Interviewer: The target is the single-stranded DNA-binding protein from Tumebacillus: MNQTKVQVEGVLLSDPFPYNSFEEGQEIYLAKFCPNEPLKVLEGSHVQELFLHLGLKLPTGLTEGQRVSVVGALTERRMVTRSGKVSRSGVFQIIVEDLQPAKTE

The starting nanobody, numbered sequentially rather than by an antibody scheme: QVQLQESGGGLVQPGGSLRLSCAASGSVSSDDTMGWYRQAPGKQREPVAISLSETRAIYAEPVKGRFTISRDNAQNKVYLQMNSLKPEDTAVYYCWLLDQDTLDFSWGQGTQVTVSS

The predicted pose of the binder on its target:
Amino acid sequence: MNQTKVQVEGVLLSDPFPYNSFEEGQEIYLAKFCPNEPLKVLEGSHVQELFLHLGLKLPTGLTEGQRVSVVGALTERRMVTRSGKVSRSGVFQIIVEDLQPAKTE
Amino acid sequence: QVQLQESGGGLVQPGGSLRLSCAASGSVSSDDTMGWYRQAPGKQREPVAISLSETRAIYAEPVKGRFTISRDNAQNKVYLQMNSLKPEDTAVYYCWLLDQDTLDFSWGQGTQVTVSS
């Protein structure tokens, strides 16, 4: 699985929330994130928002509207609904390695 | 769009019990995830209990063993049974819904739970 290291700043569009992960076999924590600039995810393809994979434990100190600087691995994940239905296309996420408050702008 | 209506909050003595209810209406699916967050004065809103799947729920550590989440998929309702309540459980409790098609969130307006002698 190819993973691309990225460093991006942006704003959280949600509080952290738990999600039932098939790949990890347990709950993970995600948040919606809007980079300051559209993020390249594939050749010729950019996204305005994507998920941050925050790990296996409930993070503290993160809230919707907070500006953050994120370092991590960009990858694609298939989503699974509450009833176990698997999405046909993936959504993009950054598997967070480091996350810090960002300065103004 | 989705509307969430909480009920069941109130004033209760330490050690007491309350049962919160939340009804979802509008563009709601049984595949949507529902649960409860809470916000105490001066603190960040935090997840309390989330019904992740038909067989799995997650609880915040301070409430494990005391709170139980349950879901009625046919009526799009979610419940939170809160037992052995403590003063630190005092907060506004919010019903929460994740739309599985759009991945957008919906919040209720909240119901106050106050645990005090």
């Amino acid at each position: 699985m190819n993973q691309t290291k990225v460093q991006v700043e942006g704003v959280l569009l949600s509080d952290p929330f738990p999600y039932n992960s098939f790949e990890e076999g347990q709950e993970i924590y995600l948040a919606k994130f809007c980079p300051n600039e559209p993020l390249k995810v594939l050749e010729g393809s950019h996204v305005q928002e994507l998920f941050l994979h925050l790990g296996l434990k409930l993070p503290t100190g993160l809230t919707e509207g907070q500006r953050v600087s994120v370092v991590g691995a960009l990858t694609e994940r298939r989503m699974v609904t509450r009833s176990g239905k698997v999405s046909r296309s993936g959504v993009f996420q950054i598997i967070v390695e480091d996350l810090q408050p960002a300065k103004t702008e | 769009q989705v509307q969430l209506q909480e009920s069941g909050g109130g004033l209760v003595q330490p050690g007491g019990s309350l049962r919160l209810s939340c009804a979802a209406s509008g563009s709601v699916s049984s595949d949507d995830t529902m649960g409860w967050y809470r916000q105490a004065p001066g603190k960040q809103r935090e997840p309390v209990a989330i019904s992740l799947s038909e067989t799995r729920a997650i609880y915040a550590e301070p409430v494990k063993g005391r709170f139980t989440i349950s879901r009625d998929n046919a009526q799009n309702k979610v419940y939170l049974q809160m037992n052995s309540l403590k003063p630190e459980d005092t907060a506004v409790y919010y019903c929460w819904l994740l739309d599985q098609d759009t991945l957008d969130f919906s919040w209720g307006q909240g119901t106050q739970v106050t645990v005090s002698s």

Designer: Every structure and binding effect here comes from computation, not measurement.

Interviewer: Is S51P+L52R, in CDR2, likely to harm binding?

Designer: Yes, likely harmful. Ser51 hydrogen-bonds to target Arg82, and Leu52 rests against the target's Pro18, Tyr19 and Glu27. Proline removes a hydroxyl and arginine puts charge on a partly nonpolar patch, but the variant has no reliable pose, so either explanation is speculative.

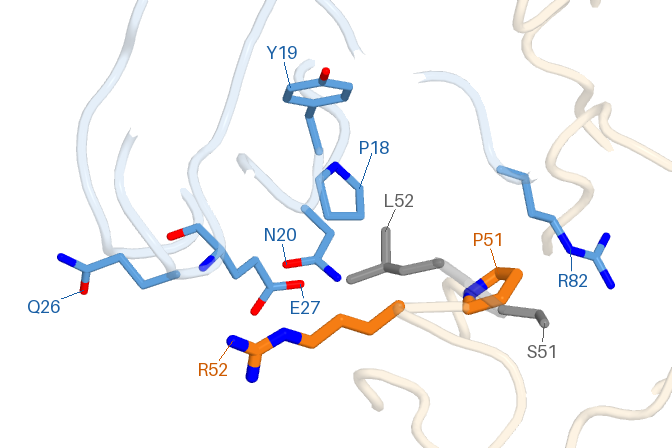
S51P+L52R near target Pro18, Tyr19 and Arg82, with old side chains gray, new ones orange and target residues blue. Each close-up shows one of several predicted models, with close polar atoms joined by dashes; the discussion ignores those that don't recur across predictions.

Interviewer: True or false: L52H+L98Y would cost some binding.

Designer: True, binding is predicted to drop. Besides Leu52, this replaces CDR3's Leu98, which touches target Phe17. Both nonpolar contacts may tolerate polar rings poorly, though again no dependable pose emerges. The starting design remains the incumbent.

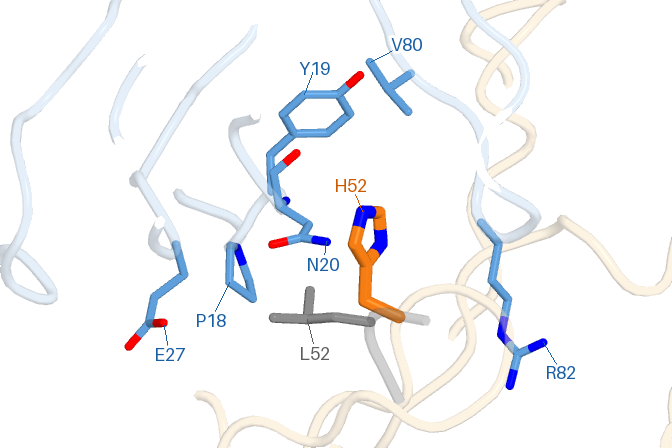
L52H, overlaid on the earlier pose, near target Pro18, Tyr19 and Glu27.

Interviewer: Can T33Q, in CDR1, out-bind the incumbent?

Designer: Yes, it is predicted to. Thr33 only grazes target Arg82, whereas the longer glutamine hydrogen-bonds to the backbone of target Pro18 and Asn20. Its amide probably satisfies strand backbone groups that threonine cannot reach. This becomes the incumbent.

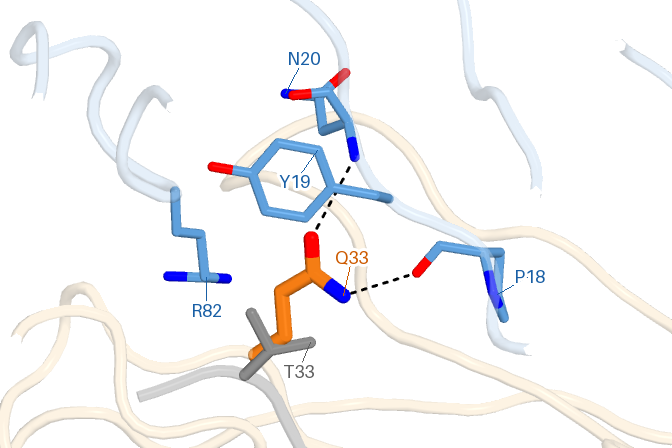
T33Q beside target Pro18, Asn20 and Arg82.

Interviewer: Tell me what D31Y+Q100D does to affinity.

Designer: It leaves predicted affinity about unchanged. In CDR1, Tyr31 trades aspartate's hydrogen bonds to the target's Thr81–Ser83 loop for packing. In CDR3, Asp100 keeps glutamine's contact with target Thr81 and adds bonds to that loop's backbone. Gains and losses may cancel, and the incumbent stays.

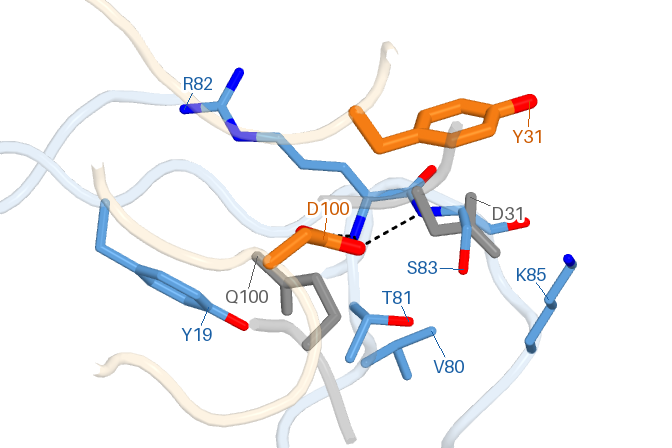
D31Y+Q100D around target Thr81, Arg82 and Ser83.

Interviewer: Is Q100D+D101M+L103W, all in CDR3, likely to be harmful?

Designer: No, likely beneficial. Leu103 already touches target Phe51 and Met79. Trp103 keeps those, adds the target's Phe17, Tyr19 and Val80, and hydrogen-bonds to its Ser87. Asp100's backbone also bonds to that serine, while Met101 makes little contact. A broad ring plausibly suits this aromatic-rich patch, though this step cannot apportion credit. All three substitutions carry forward.

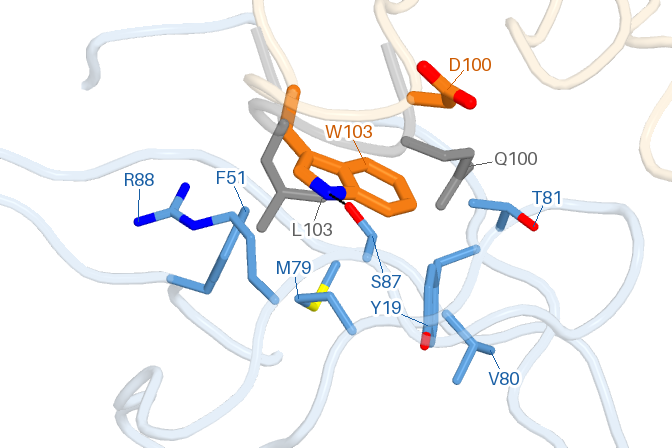
L103W and Q100D among target Tyr19, Phe51, Met79 and Ser87.

Interviewer: True or false: S53N+E54D, in CDR2, would weaken binding.

Designer: True, and the predicted loss is large. The backbone bond from position 53 to target Arg82 disappears, as does Ser51's bond to it, although Asp54 preserves glutamate's salt bridge. Trp103 also loses contacts. Charge pairing alone seems insufficient to hold this arginine in place.

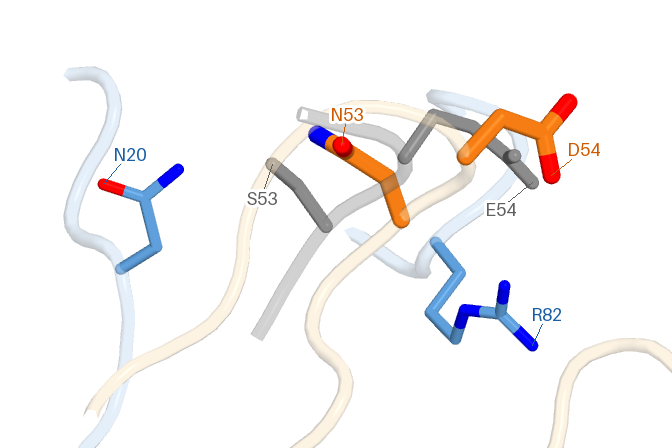
S53N+E54D near target Asn20 and Arg82.

Interviewer: Can S53T+D100G+W103L beat the incumbent?

Designer: No, it falls short in the prediction. Leu103 retains target Tyr19, Phe51 and Met79 but gives up Phe17, Val80 and Ser87. Gly100 leaves target Thr81 and Ser87 for a backbone bond to Tyr19, and Thr53 merely leans on target Arg82, whose salt bridge to binder Glu54 goes. Any of these could contribute.

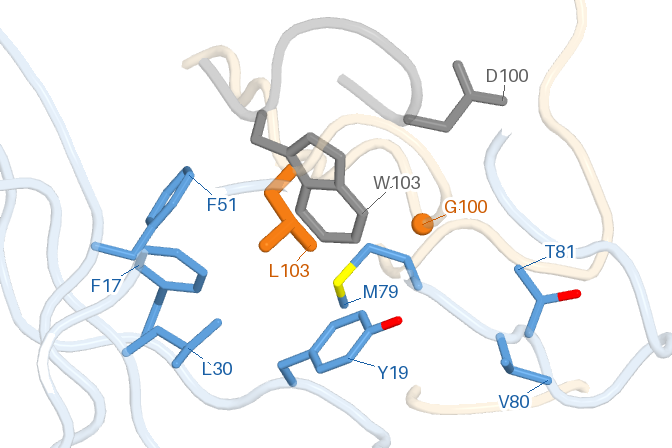
W103L and D100G near target Phe17, Tyr19, Phe51 and Met79.

Interviewer: What does D31N+D100L+M101E do to affinity?

Designer: It lowers predicted affinity sharply. Both aspartates lie against target Thr81, in a loop that also carries Arg82 and Lys85, so removing their charges may hurt. Glu101 replaces a methionine that hardly touches the target. Without a trustworthy pose, the cause stays open.

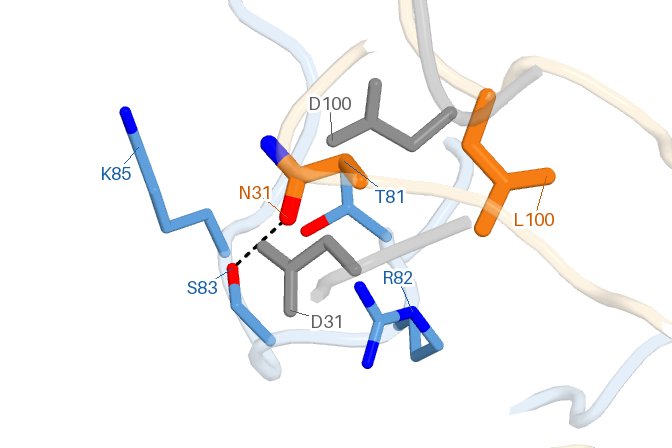
D31N and D100L by target Thr81, Arg82, Ser83 and Lys85.

Interviewer: Is D32Y+W103H likely to harm binding?

Designer: Yes, likely harmful. CDR1's position 32 only brushes target Arg82 with either side chain. His103 keeps the backbone bond to target Lys32, but of tryptophan's packing partners only Phe51 remains. The smaller, more polar ring probably covers this greasy surface poorly.

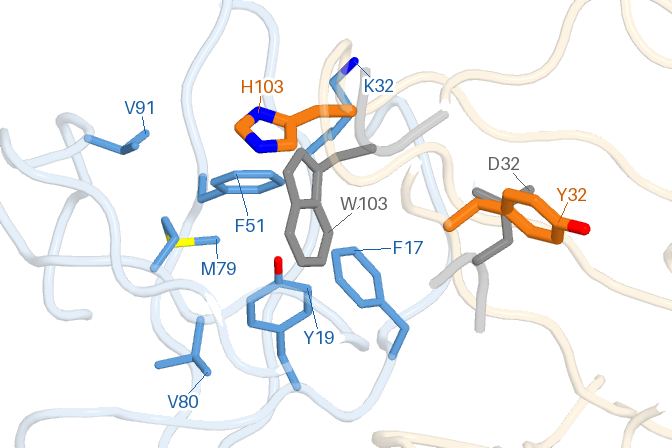
W103H and D32Y, with target Phe17, Lys32, Phe51 and Met79.

Interviewer: True or false: S53T+F105Q would cost some binding.

Designer: False; it is predicted to gain. In CDR3, Phe105 lies against the target's Ser14, Asp15 and Phe17. Glutamine gives up Phe17 but hydrogen-bonds to Asp15 and Glu64, plausibly a better match for that acidic edge. Thr53 keeps serine's backbone bond to target Arg82 and adds packing on Asn20. The pair shares the credit and enters the incumbent.

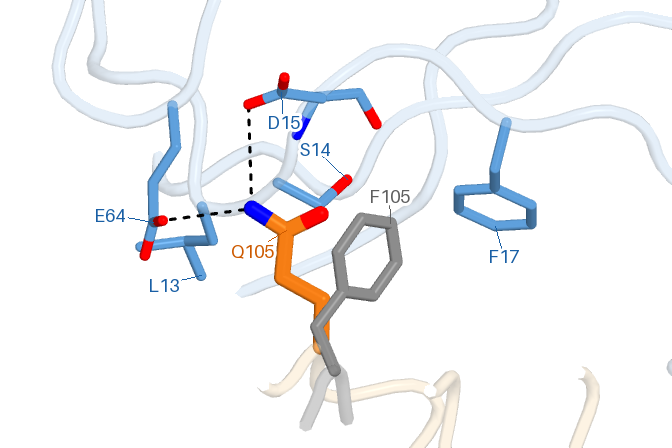
F105Q beside target Ser14, Asp15, Phe17 and Glu64.

Interviewer: Can the L52V variant out-bind that incumbent?

Designer: No, it is expected to fall short. Leu52 packs against the target's Pro18, Tyr19 and Asn20. Valine, one carbon shorter, loses all three, and a new backbone bond to target Arg82 apparently doesn't compensate. With only one substitution, this suggests that leucine's reach matters.

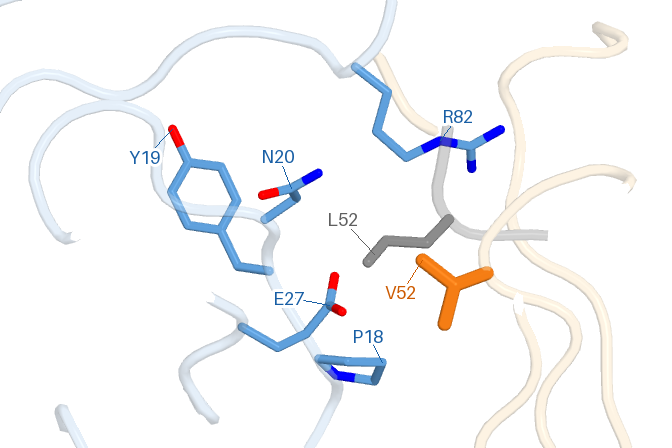
L52V near target Pro18, Tyr19, Asn20 and Arg82.

Interviewer: Tell me what D31Y does by itself.

Designer: Computed affinity stays about the same. Aspartate's hydrogen bonds to target Thr81 and Ser83 give way to packing against Arg82 and Ser83, plus a backbone bond to that arginine. Binder Leu52 also exchanges some packing for a backbone bond. Position 31 appears able to engage this loop either way, so its charge seems dispensable. The incumbent keeps aspartate.

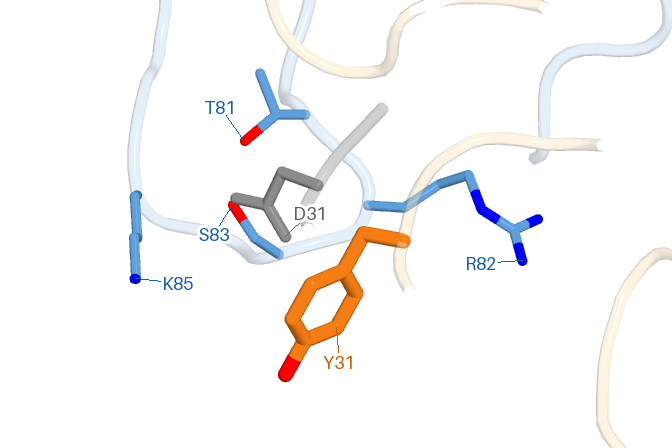
D31Y against target Thr81, Arg82 and Ser83.

Interviewer: Is R56Y+I58L+D104K likely to be harmful?

Designer: Yes, likely very harmful. Two salt bridges vanish: CDR2's Arg56 with target Glu27, and CDR3's Asp104 with target Lys32. Tyr56 still hydrogen-bonds to the glutamate, and Leu58 packs against it much as isoleucine does, but Lys104 finds no stable partner. Lost charge pairing is a plausible cause, though neither bridge is tested alone.

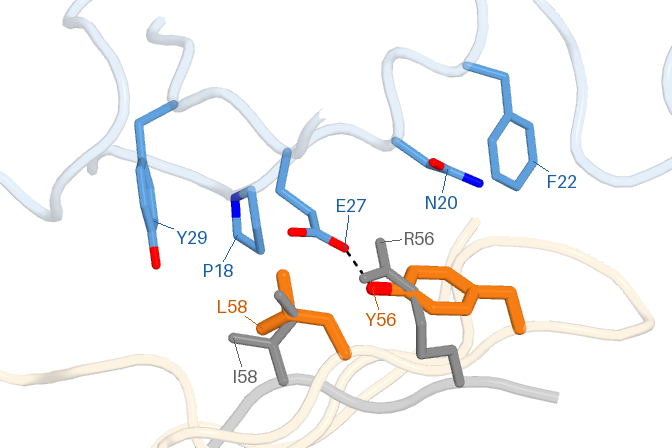
R56Y and I58L near target Pro18, Asn20 and Glu27.

Interviewer: True or false: Q33L+L98F+T102M would give up some binding.

Designer: True, the prediction is weaker binding. Leu33 cannot make glutamine's hydrogen bond to the backbone of target Pro18. Phe98 extends from target Phe17 to Tyr19 and Phe51, and Met102's backbone bond moves from target Lys32 to Arg88. The whole pose shifts, and framework Tyr37 loses its bond to target Pro16. The added packing may come at the expense of overall fit.

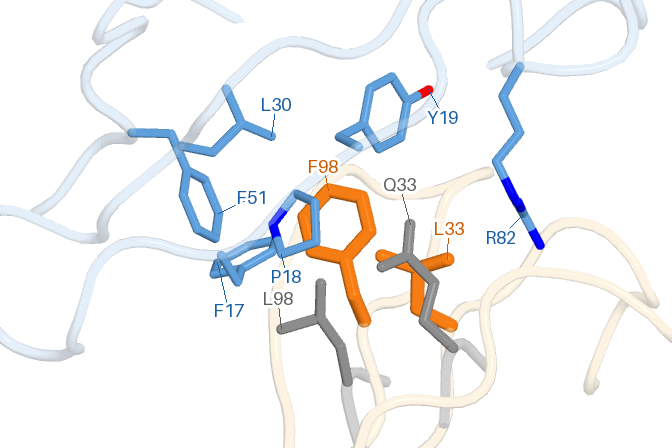
Q33L and L98F among target Phe17, Pro18, Tyr19 and Phe51.

Interviewer: Can W103F out-bind the incumbent?

Designer: No, it is predicted to fall short. Phenylalanine still touches the target's Phe17, Tyr19, Phe51 and Met79, but loses Val80 and Ser87. This isolates position 103 and suggests that aromatic character isn't enough: tryptophan also offers a larger surface and a ring NH for hydrogen bonding.

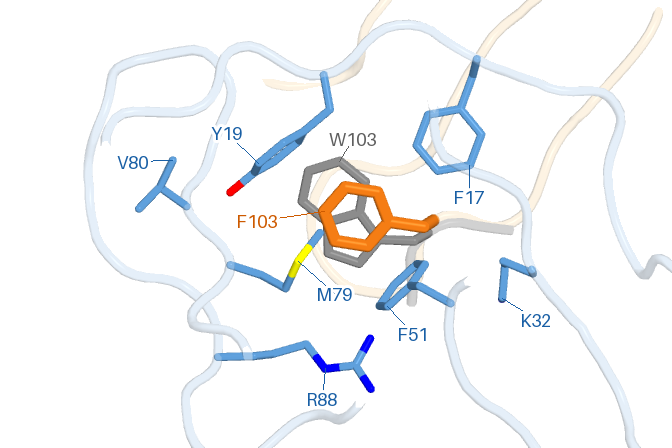
W103F among target Phe17, Tyr19, Phe51, Met79 and Val80.

Interviewer: What happens to affinity with D31Y+I58V+T102E?

Designer: It is roughly unchanged in the prediction. Tyr31 makes the same exchange as before. Val58 loses isoleucine's contact with target Glu27, while Glu102 preserves the bond to target Lys32, which comes from the backbone and so needn't depend on threonine. These positions seem fairly tolerant. The incumbent stands.

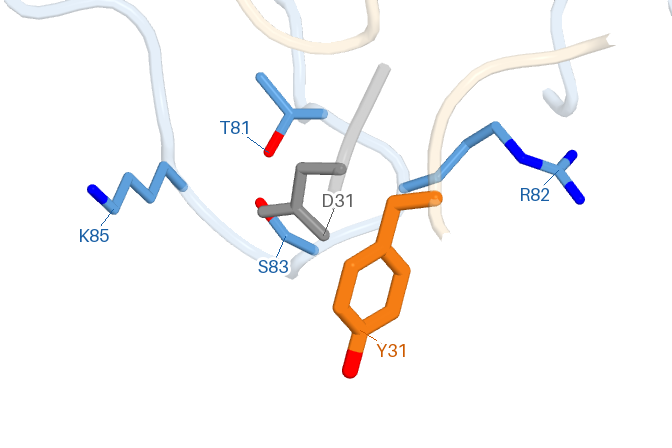
D31Y alongside target Thr81, Arg82, Ser83 and Lys85.

Interviewer: Is T102P+W103R likely to harm binding?

Designer: Yes, likely severely. Pro102 moves onto the target's Phe17, Tyr19, Phe51 and Met79, where tryptophan sits in the incumbent, and Arg103 makes only a backbone bond to target Lys32. Binder Asp100 and Gln105 lose bonds too. Proline is probably a poor stand-in for the large ring, and arginine's charge ill suited to that patch.

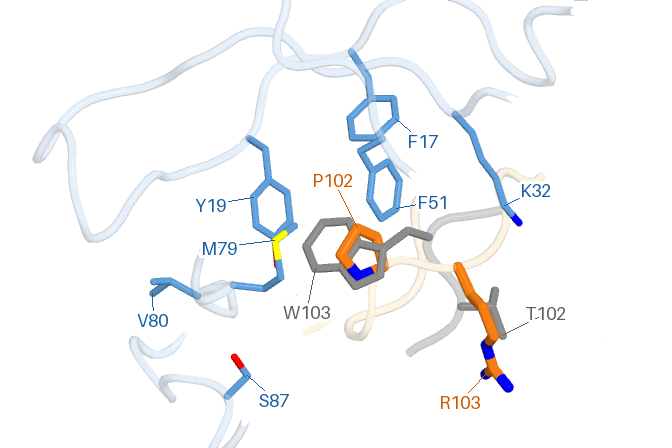
T102P+W103R near target Phe17, Tyr19, Lys32 and Phe51.

Interviewer: True or false: Q33S+W103L+Q105F would cost some binding.

Designer: True, with a large predicted loss. Ser33 makes no bond to target Pro18, Leu103 loses target Phe17, Tyr19, Val80 and Ser87, and Phe105 cannot hydrogen-bond to target Asp15 or Glu64. Features of each earlier gain disappear together, so no one substitution takes the blame.

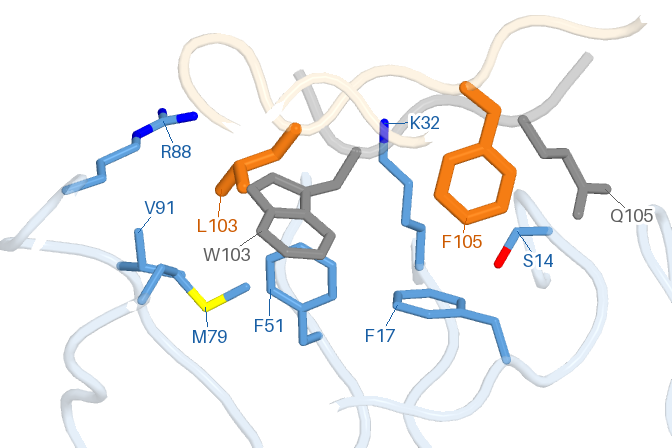
W103L and Q105F near target Ser14, Phe17, Phe51 and Met79.

Interviewer: Which design comes out best overall?

Designer: The one carrying T33Q+S53T+Q100D+D101M+L103W+F105Q. It is predicted to bind far better than the start, with moderate confidence in the modelled interface.

Its sequence is: QVQLQESGGGLVQPGGSLRLSCAASGSVSSDDQMGWYRQAPGKQREPVAISLTETRAIYAEPVKGRFTISRDNAQNKVYLQMNSLKPEDTAVYYCWLLDDMTWDQSWGQGTQVTVSS

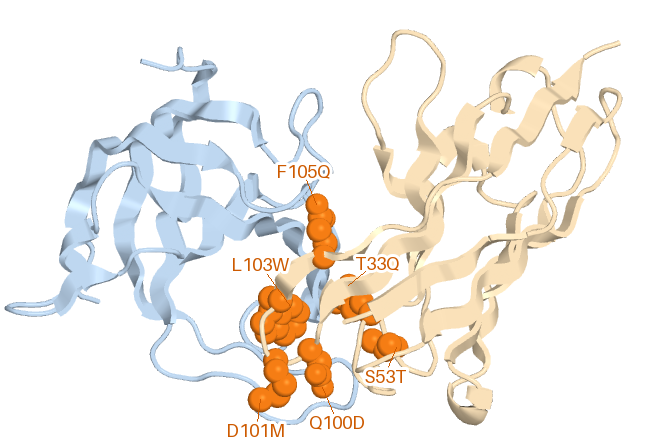
The final complex, with the target pale blue, the binder pale orange and side chains that differ from the start as orange spheres.

Interviewer: What does this target want from a binder?

Designer: The predictions favor tryptophan at binder position 103, spanning the target's Phe17, Tyr19, Phe51 and Met79 and bonding to its Ser87. They favor leucine at 52, against target Pro18 and Tyr19, and glutamine at 33, reaching the strand's backbone. Those three choices have support from single substitutions.

Combined substitutions give weaker support for glutamine at 105, facing target Asp15 and Glu64, and for keeping the salt bridges from binder Arg56 to target Glu27 and binder Asp104 to target Lys32. They also favor a CDR2 that holds target Arg82 through Ser51, the backbone of Thr53 and their hydrogen bonds. Binder position 31 accepts aspartate or tyrosine, and 58 and 102 appear to allow some variation.

The predictions argue against smaller or charged replacements at 52 and 103, proline in the contacting loops, and trading well-placed hydrogen bonds or salt bridges for bulk alone.